Q: A proline in the tail of this bacterial carrier domain-containing protein lies against aromatic rings from both chains of an antibody Fv. How does the rest of the site look?

Target: MSENTYQPAILAFLREQFPDAVDDGPITETTPLMTSGVLDSLRIAVLMTFIRDRLGLLVPLEKIDAENFADVRSIAALLDEADPVPAATGGRR

Starting Fv: VH: QVQLVQSGAEVKKPGASVKVSCKAFGYTFTDHWMHWVRQAPGQGLEWVGWIDPEDGETRYAQKFQGRVTMTRDTSISTAYMELSRLRSDDTAVYYCARFTYDVFGQLQAYWGQGTMVTVSS VL: DIQMTQSPSSVSASVGDRVTIACQASQSVYKFLNWYQQRPGKAPQLLIYKASSLKSGVPSRFSGSGSGTDFTLTINSLQPEDFATYYCQQIVDVPVTFGGGTKLEIK

This is the structural model for those sequences.
């Protein structure tokens, strides 16, 4: 799939969960997330829970870095290559 | 911190039923499927099925379909497996287990201590 | 159903030896292959998940490799406490299936 597969879901999630994170408008697919402070360690954990539980994807810890999480576009590209949560595990809540 | 504590050993006659319990500690019981796996003496591990404690949905291995029922009581964080029409080849240790990935993609696997079920005439 | 074939069924080795155990899936499980150690009278304990990722607290002499259908568990510098039975497991699809086990006996 393309980066567009996950961009809308990530944008909607960030806008809903962190509505006050950006003063000058809604988060876009190119809004800096790490350097602007929109994502801190706590907010990354909330996002990772969404990715696993709602999107059904596993992102390994070593992939959580400033480059991959720089903006929504970068996160979506990462998720295009992520492994699906295996069907038999059942831990989405 | 996570712990699964199972009921004690059972001795049953052929044709009877057995109900094994598994009480969960240290996590939100309804957030994770509970699997049941058995092991006959000297044999390998055999999956019996799973239950989703959230809604009670179940899936059973084909060989147990019609003889096994998995249930739960969310008020006491306890899962149950009942096996009916027991035969001697149902003699095994029955485990409950939880296999879930955390948010960083690490598998968290927890097993109960096992419940020996012996079926003999 | 995904069949898991494990070999050998048993192996004898000396302390300090290197031991390899193979696991083959009847269809691709990608990298979602787990290895367990089971000591007599105890529940299985996770050693390795996702083919090669070591569970926290597991000694570094254990390693795993493979993807798709062919996987190996390697124990370097075998220790007396490694006497146990080892199982591979797939959780990609139901029914969850295990290899038949490999009993490791210390000479």
């Amino acid at each position: 799939m393309s980066e567009n597969t996950y961009q809308p879901a990530i944008l909607a999630f960030l806008r809903e969960q962190f509505p006050d994170a950006v003063d000058d408008g809604p988060i876009t697919e190119t809004t800096p997330l790490m350097t602007s402070g929109v994502l801190d360690s706590l907010r990354i954990a909330v996002l990772m829970t969404f990715i696993r539980d709602r999107l059904g994807l596993l992102v390994p810890l070593e992939k959580i870095d400033a480059e991959n999480f720089a903006d929504v576009r970068s996160i979506a590209a990462l998720l295009d290559e992520a492994d699906p949560v295996p069907a038999a595990t059942g831990g989405r809540r | 911190q996570v712990q699964l504590v199972q009921s004690g050993a059972e001795v049953k006659k052929p044709g009877a039923s057995v109900k094994v319990s598994c009480k969960a500690f240290g996590y939100t019981f309804t957030d994770h499927w509970m699997h049941w796996v058995r092991q006959a003496p000297g044999q390998g591990l055999e999956w019996v099925g799973w239950i989703d404690p959230e809604d009670g949905e179940t899936r059973y291995a084909q060989k147990f379909q019609g003889r096994v029922t998995m249930t739960r009581d969310t008020s006491i964080s306890t899962a149950y497996m009942e096996l009916s029409r027991l035969r001697s080849d149902d003699t095994a240790v029955y485990y409950c287990a939880r296999f879930t990935y955390d948010v960083f993609g690490q598998l968290q696997a927890y097993w109960g201590q096992g419940t020996m079920v012996t079926v003999s005439s | 159903d995904i069949q898991m074939t494990q070999s050998p069924s048993s192996v004898s080795a000396s302390v300090g030896d290197r031991v390899t155990i193979a696991c083959q899936a009847s269809q691709s499980v990608y990298k979602f292959l787990n290895w367990y150690q089971q000591r007599p009278g105890k529940a299985p304990q996770l050693l390795i998940y996702k083919a090669s990722s070591l569970k926290s607290g597991v000694p570094s002499r254990f390693s795993g490799s493979g993807s798709g259908t062919d996987f190996t568990l390697t124990i370097n510098s075998l220790q007396p406490e490694d006497f146990a039975t080892y199982y591979c497991q797939q959780i990609v699809d139901v029914p969850v299936t295990f290899g038949g086990g490999t009993k490791l006996e210390i000479k």

A: That is Pro86, in a loop running from Asp83 to Arg93 that both chains engage. CDR-H3 also reaches a largely helical patch including Met48, Arg52 and Leu61. Every structure and binding effect here is computed, not measured. Numbering is sequential along each chain; binder residues are marked VH or VL, and unmarked ones are the target's. Each round builds on the best design so far, called the reference.

Q: VL Asp93 in CDR-L3 only grazes Ala88. How would you describe the impact of VL D93S on binding?

A: Negligible, the predictions say. Serine grazes Ala88 too, so the charge seems to matter little. The reference stays.

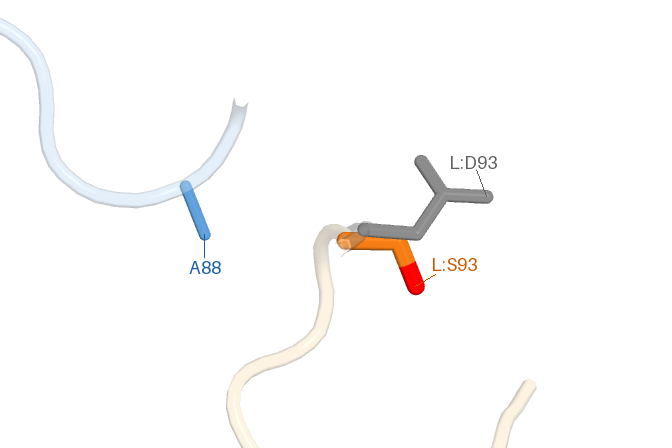
VL D93S beside target Ala88, with the old side chain gray, the new one orange and the target blue. These views use one predicted model apiece and draw its polar contacts as dashes; some don't hold up in repeat predictions, and the text doesn't count them.

Q: VH Trp33 lies against Ala88, Thr89 and Gly90, with a backbone hydrogen bond to Gly90, while VH Asp52 brushes Arg93. Briefly, how does VH W33V/D52E change binding?

A: It leaves predicted binding about as is, and is not kept. Valine contacts only Gly90, glutamate meets Gly91, and VL Lys31 loses its salt bridge to Asp83. VH Trp50 settles against Ala88, which may compensate.

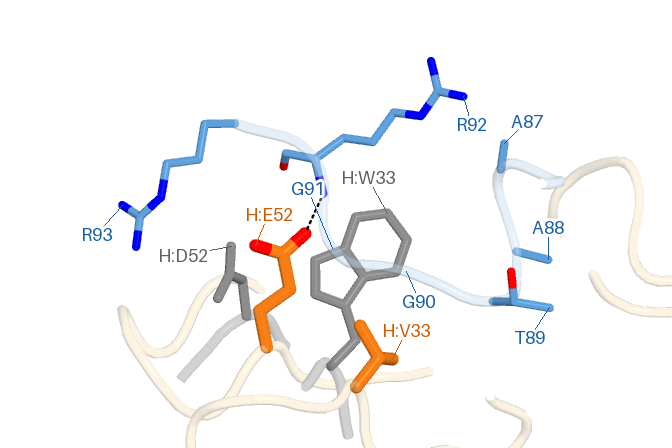
VH W33V/D52E along target residues Ala87 to Arg93.

Q: VL Phe32 in CDR-L1 rests on Leu58, Asp83 and Pro86, and VL Asp93 skims Ala88. Does VL F32G/D93A leave binding unchanged?

A: No, predicted binding goes down sharply, and the variant cannot be placed reliably. Since VL position 93 tolerates serine, I suspect the lost ring, though the edits are not separated.

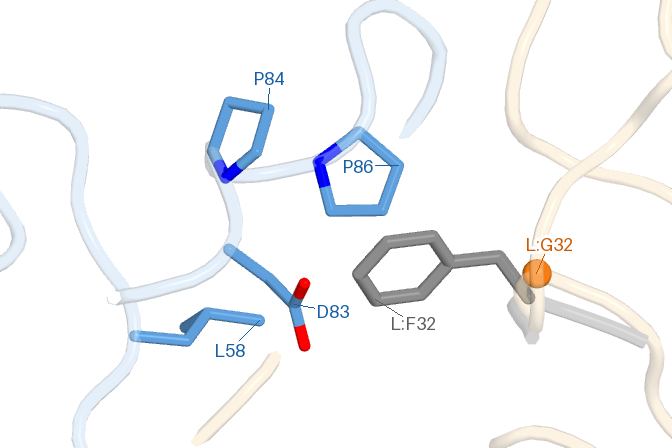
VL F32G, laid onto the earlier design's pose, with target Leu58, Asp83, Pro84 and Pro86.

Q: VH Thr30 in CDR-H1 just reaches Arg93. Would VH T30E hurt the binder's grip?

A: No, binding is expected to hold steady. Glutamate merely brushes Arg92 and forms no salt bridge, so the added charge seems to go unused. The reference stands.

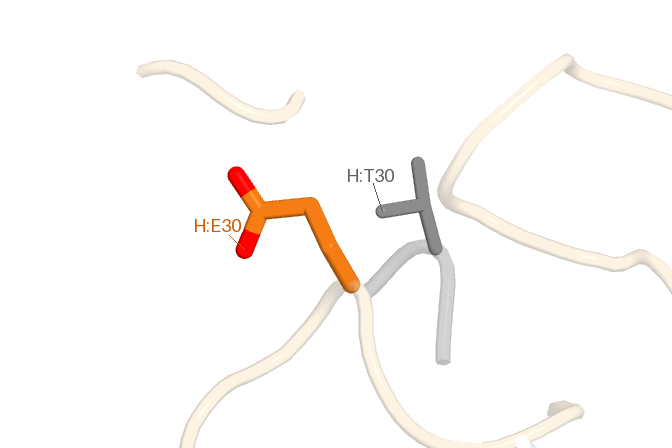
VH T30E, with no target residue close enough to draw.

Q: VH Tyr101 in CDR-H3 contacts Leu58, Pro86 and Thr89, and its backbone hydrogen-bonds to Arg52. VL Phe32 covers Leu58, Asp83 and Pro86. Does binding get worse or better with VH Y101W/VL F32I?

A: Worse, by prediction, so the pair is dropped. No dependable pose emerges to explain it. Both rings around Pro86 change together, and either edit could be responsible.

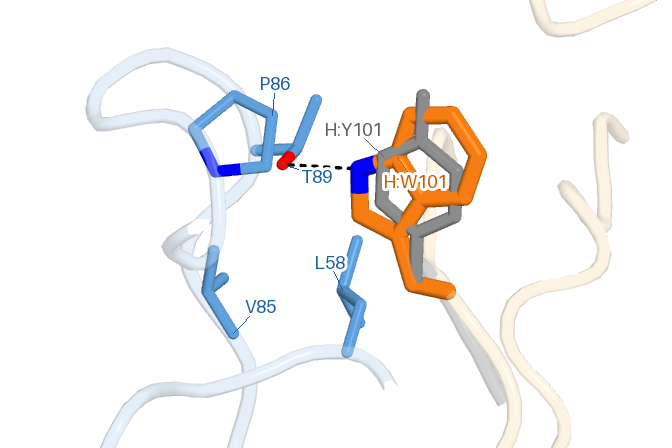
VH Y101W with target Leu58, Val85, Pro86 and Thr89.

Q: VH Val103 sits on Met48, Thr49 and Arg52. VH Phe104 sits on Leu61 and Ile64, with a backbone hydrogen bond to Leu61. Is VH V103A/F104L worth synthesizing for tighter binding?

A: No, it is predicted to bind worse. Its placement is uncertain, but shrinking both side chains plausibly leaves this greasy patch less well covered.

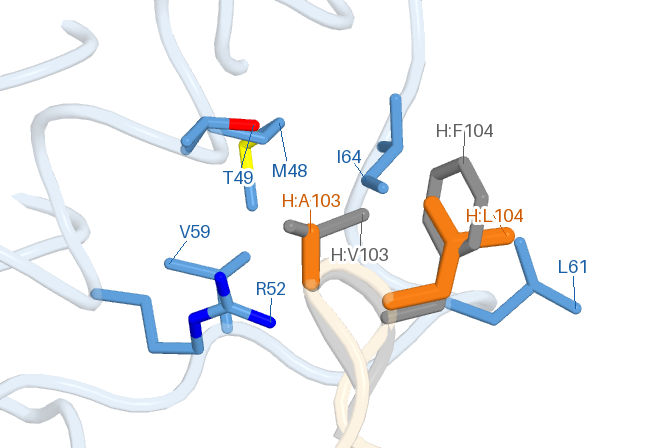
VH V103A/F104L with target Met48, Thr49, Arg52, Leu61 and Ile64.

Q: VH Tyr101 touches Arg52, Leu58, Pro86 and Thr89, whereas VH Gln108 has no lasting target contact. What impact does VH Y101W/Q108K have?

A: A positive one, the predictions say, and this becomes the reference. Tryptophan keeps the tyrosine's contacts and adds a hydrogen bond to Thr89, while lysine stays unengaged. That points to the indole, with its broad face and NH donor, but this round does not isolate it. It also casts suspicion on VL F32I in the earlier pair.

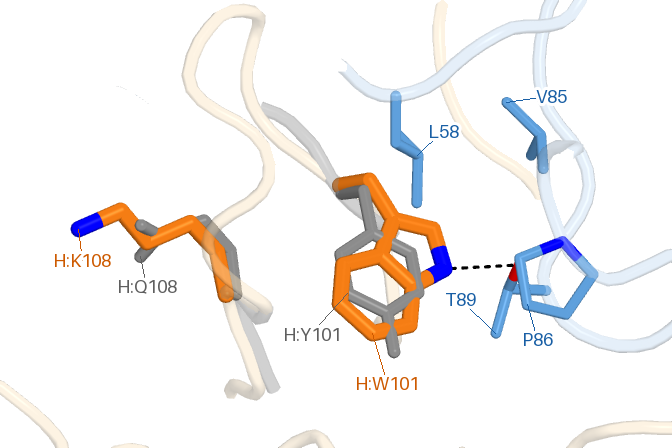
VH Y101W/Q108K with target Leu58, Val85, Pro86 and Thr89.

Q: VL Phe32 still lies on Leu58, Asp83 and Pro86. What does VL F32W do?

A: It boosts predicted binding and joins the reference. Tryptophan meets the same residues, although VL Ile91 loses its backbone hydrogen bond to Ala88. The larger ring probably covers the leucine and proline more fully; proline often stacks well against aromatic faces.

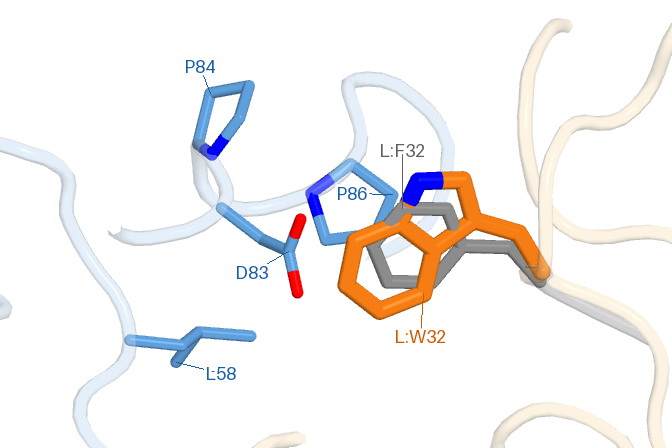
VL F32W with target Leu58, Asp83, Pro84 and Pro86.

Q: VH His32 makes no consistent target contact, and VH Asp102 grazes Arg52 and Leu58. Is binding unchanged by VH H32Y/D102T?

A: No, computed binding goes down. Tyrosine brushes Gly91, threonine keeps the aspartate's light contacts, and VH Val103 gains contact with Arg52. Removing a negative charge near that arginine may cost something, but so may replacing the histidine.

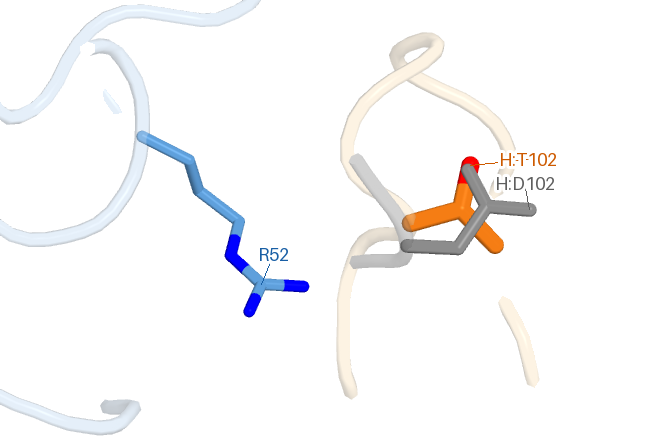
VH D102T beside target Arg52.

Q: VH Phe99 only skims Thr89, and VH His32 has no regular partner on the target. Would VH H32N/F99D hurt the grip?

A: Yes, it is predicted to weaken binding greatly. Asparagine brushes Gly90 and Gly91, and aspartate brushes Thr89 and Gly90. VL Ile91 even gains contact with Pro86 and recovers its bond to Ala88, so the contacts do not explain the loss. Perhaps a charge in place of the ring unsettles CDR-H3.

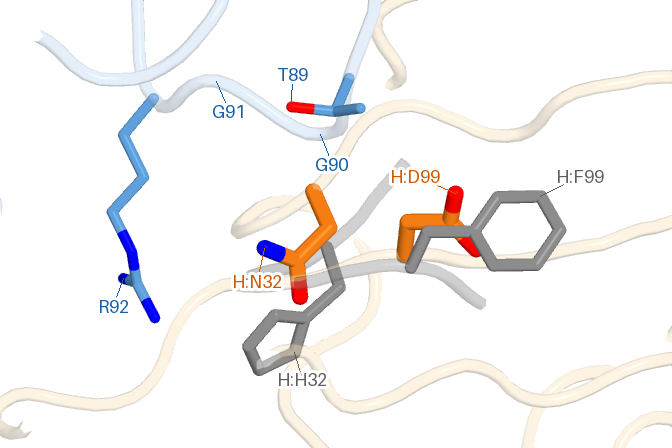
VH H32N/F99D with target Thr89, Gly90, Gly91 and Arg92.

Q: VH Glu54 in CDR-H2 holds no stable contact with the target. Is binding worse or better with VH E54D?

A: Most likely neither, as modelled. The shorter side chain has the same charge and likewise finds no partner. The edit is not kept.

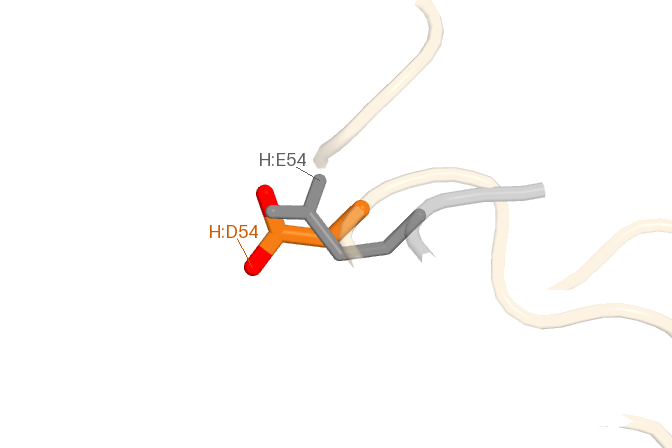
VH E54D, with no target residue near enough to show.

Q: VH Asp102 lightly touches Arg52 and Leu58, as VL Val92 does Ala87 and Ala88. Is VH D102W/VL V92Y worth making for tighter binding?

A: No, it is expected to bind far worse. Tryptophan only grazes Arg52, and tyrosine only grazes the same alanines. Bulk without new packing, or the lost charge near Arg52, could be to blame; the pair leaves that open.

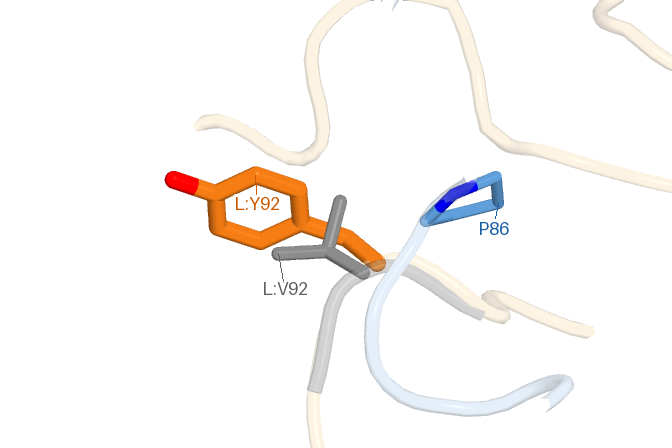
VL V92Y beside target Pro86.

Q: VH Trp101 lies on Leu58 and Pro86, hydrogen-bonding to Thr89 and, through its backbone, to Arg52. How would you describe the impact of the reversal, VH W101Y?

A: Strongly negative, by prediction. Tyrosine keeps the Arg52 bond and rests on Leu58, Pro86 and Thr89, but the Thr89 hydrogen bond is gone. New contacts from VH His35, VH Val103 and VL Ile91 do not make up for it. Since VH Lys108 remains, this isolates the tryptophan's value, which probably comes from its size and that bond.

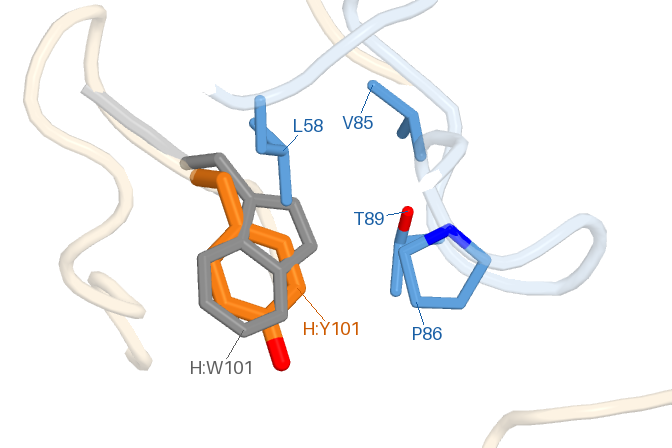
VH W101Y with target Leu58, Val85, Pro86 and Thr89.

Q: VH His32 in CDR-H1 has no firm target contact. How does VH H32L alone change binding?

A: It erodes predicted binding. Leucine brushes Gly91 and Arg92, which does not account for the drop. Histidine may help shape the loop, and its loss may also contribute to the earlier setbacks with tyrosine and asparagine.

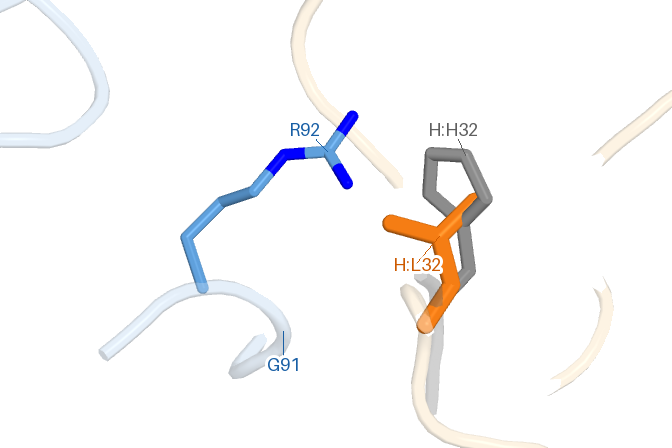
VH H32L with target Gly91 and Arg92.

Q: VH Phe104 contacts Leu61 and Ile64, and VL Val92 skims Ala87 and Ala88. Does VH F104W/VL V92I leave binding unchanged?

A: Yes, essentially unchanged in the predictions, so the reference stays. Tryptophan keeps those contacts and the Leu61 backbone bond while also reaching Ile44, Ala45 and Met48. Isoleucine makes a backbone hydrogen bond with Ala87. The patch apparently has room for a larger ring, but wider contact need not bring a gain.

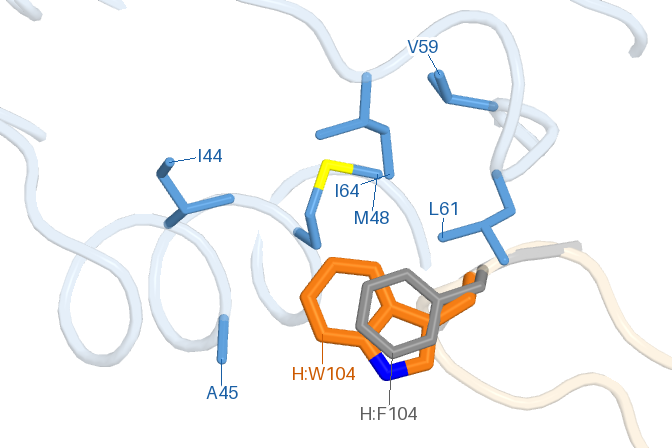
VH F104W with target Ile44, Ala45, Met48, Leu61 and Ile64.

Q: With VL Val92 only skimming Ala87 and Ala88, would VL V92A hurt the grip?

A: No, it is predicted to improve it, and the edit enters the reference. Alanine lightly touches Pro86, Ala87 and Ala88. VL Tyr30 now lies against Asp83 and hydrogen-bonds to it, and VL Ile91 regains its backbone bond to Ala88. A smaller side chain may let its neighbours settle closer to the target's tail.

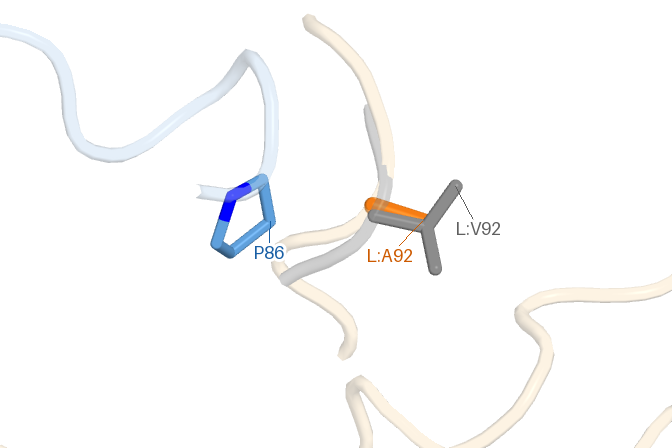
VL V92A beside target Pro86.

Q: VH Leu107 in CDR-H3 has no persistent target contact. Does VH L107F make binding worse or better?

A: Neither, according to the predictions. Phenylalanine just reaches Thr89, apparently too lightly to matter, and is not carried forward.

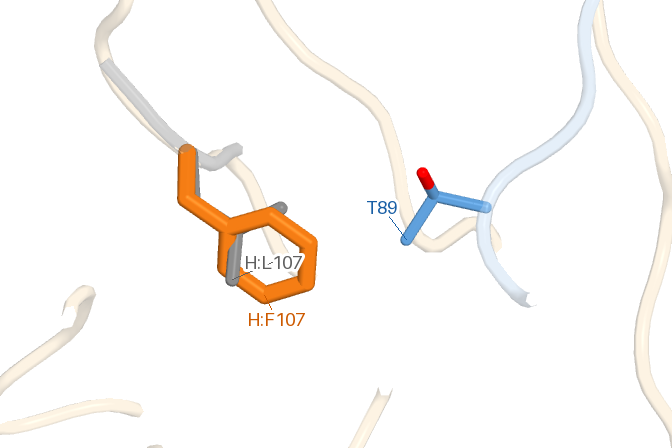
VH L107F beside target Thr89.

Q: VH Trp101 still covers Leu58 and Pro86 and bonds to Arg52 and Thr89. With VL Ala92 in place, is VH W101Y worth synthesizing?

A: No, it is predicted to bind worse. Tyrosine meets the same residues but again lacks the Thr89 hydrogen bond. VH Asp52 loses a salt bridge to Arg93, VH Trp33 trades its Thr89 contact for a backbone bond to Gly90, and VL Lys31 gains packing against Asp83. The preference for indole seems to hold in both backgrounds.

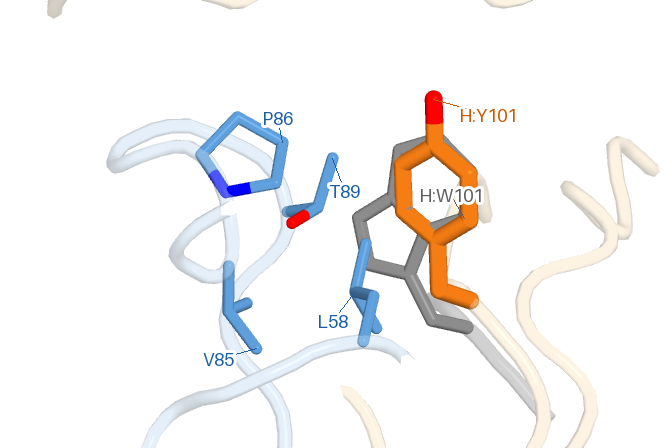
VH W101Y amid target Leu58, Val85, Pro86 and Thr89.

Q: Which design comes out best overall?

A: The one carrying VH Y101W/Q108K and VL F32W/V92A. It is predicted to bind far better than the start, with moderate confidence in the modelled interface.

Its sequence: VH: QVQLVQSGAEVKKPGASVKVSCKAFGYTFTDHWMHWVRQAPGQGLEWVGWIDPEDGETRYAQKFQGRVTMTRDTSISTAYMELSRLRSDDTAVYYCARFTWDVFGQLKAYWGQGTMVTVSS VL: DIQMTQSPSSVSASVGDRVTIACQASQSVYKWLNWYQQRPGKAPQLLIYKASSLKSGVPSRFSGSGSGTDFTLTINSLQPEDFATYYCQQIADVPVTFGGGTKLEIK

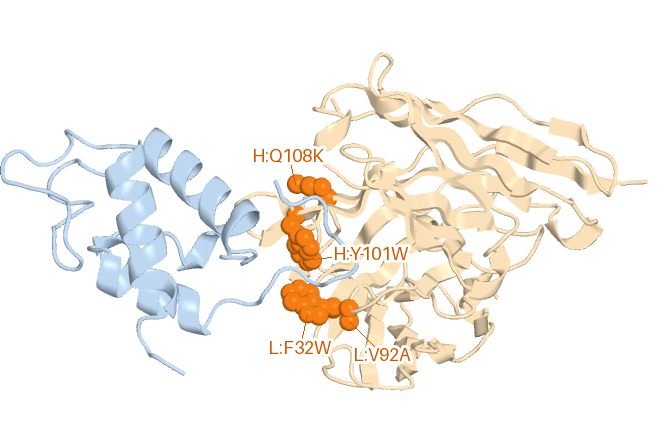
The whole final complex, with the target pale blue, the binder pale orange and side chains that differ from the start as orange spheres.

Q: So what does this target want from a binder?

A: The predictions favor large aromatics around Leu58 and Pro86: tryptophan at VH 101, which also hydrogen-bonds to Thr89, and tryptophan at VL 32. Nearby, they favor a small alanine at VL 92. The patch around Met48 and Leu61 suits hydrophobic side chains such as VH Val103 and VH Phe104.

Along the tail, VL Tyr30 and VL Lys31 give Asp83 polar partners, and VH Asp52 pairs with Arg93. VH Trp33, VL Ile91 and VL Val94 line the stretch around Ala88. These roles rest on modelled contacts, and VH 33 and VH 52 tolerate a joint change.

The predictions argue against replacing VH His32 or returning VH 101 to tyrosine. From paired edits, and so less certainly, they also warn against removing the ring at VL 32 or VH 99, shrinking VH 103 and VH 104 together, replacing VH Asp102, or putting a bulky aromatic at VL 92.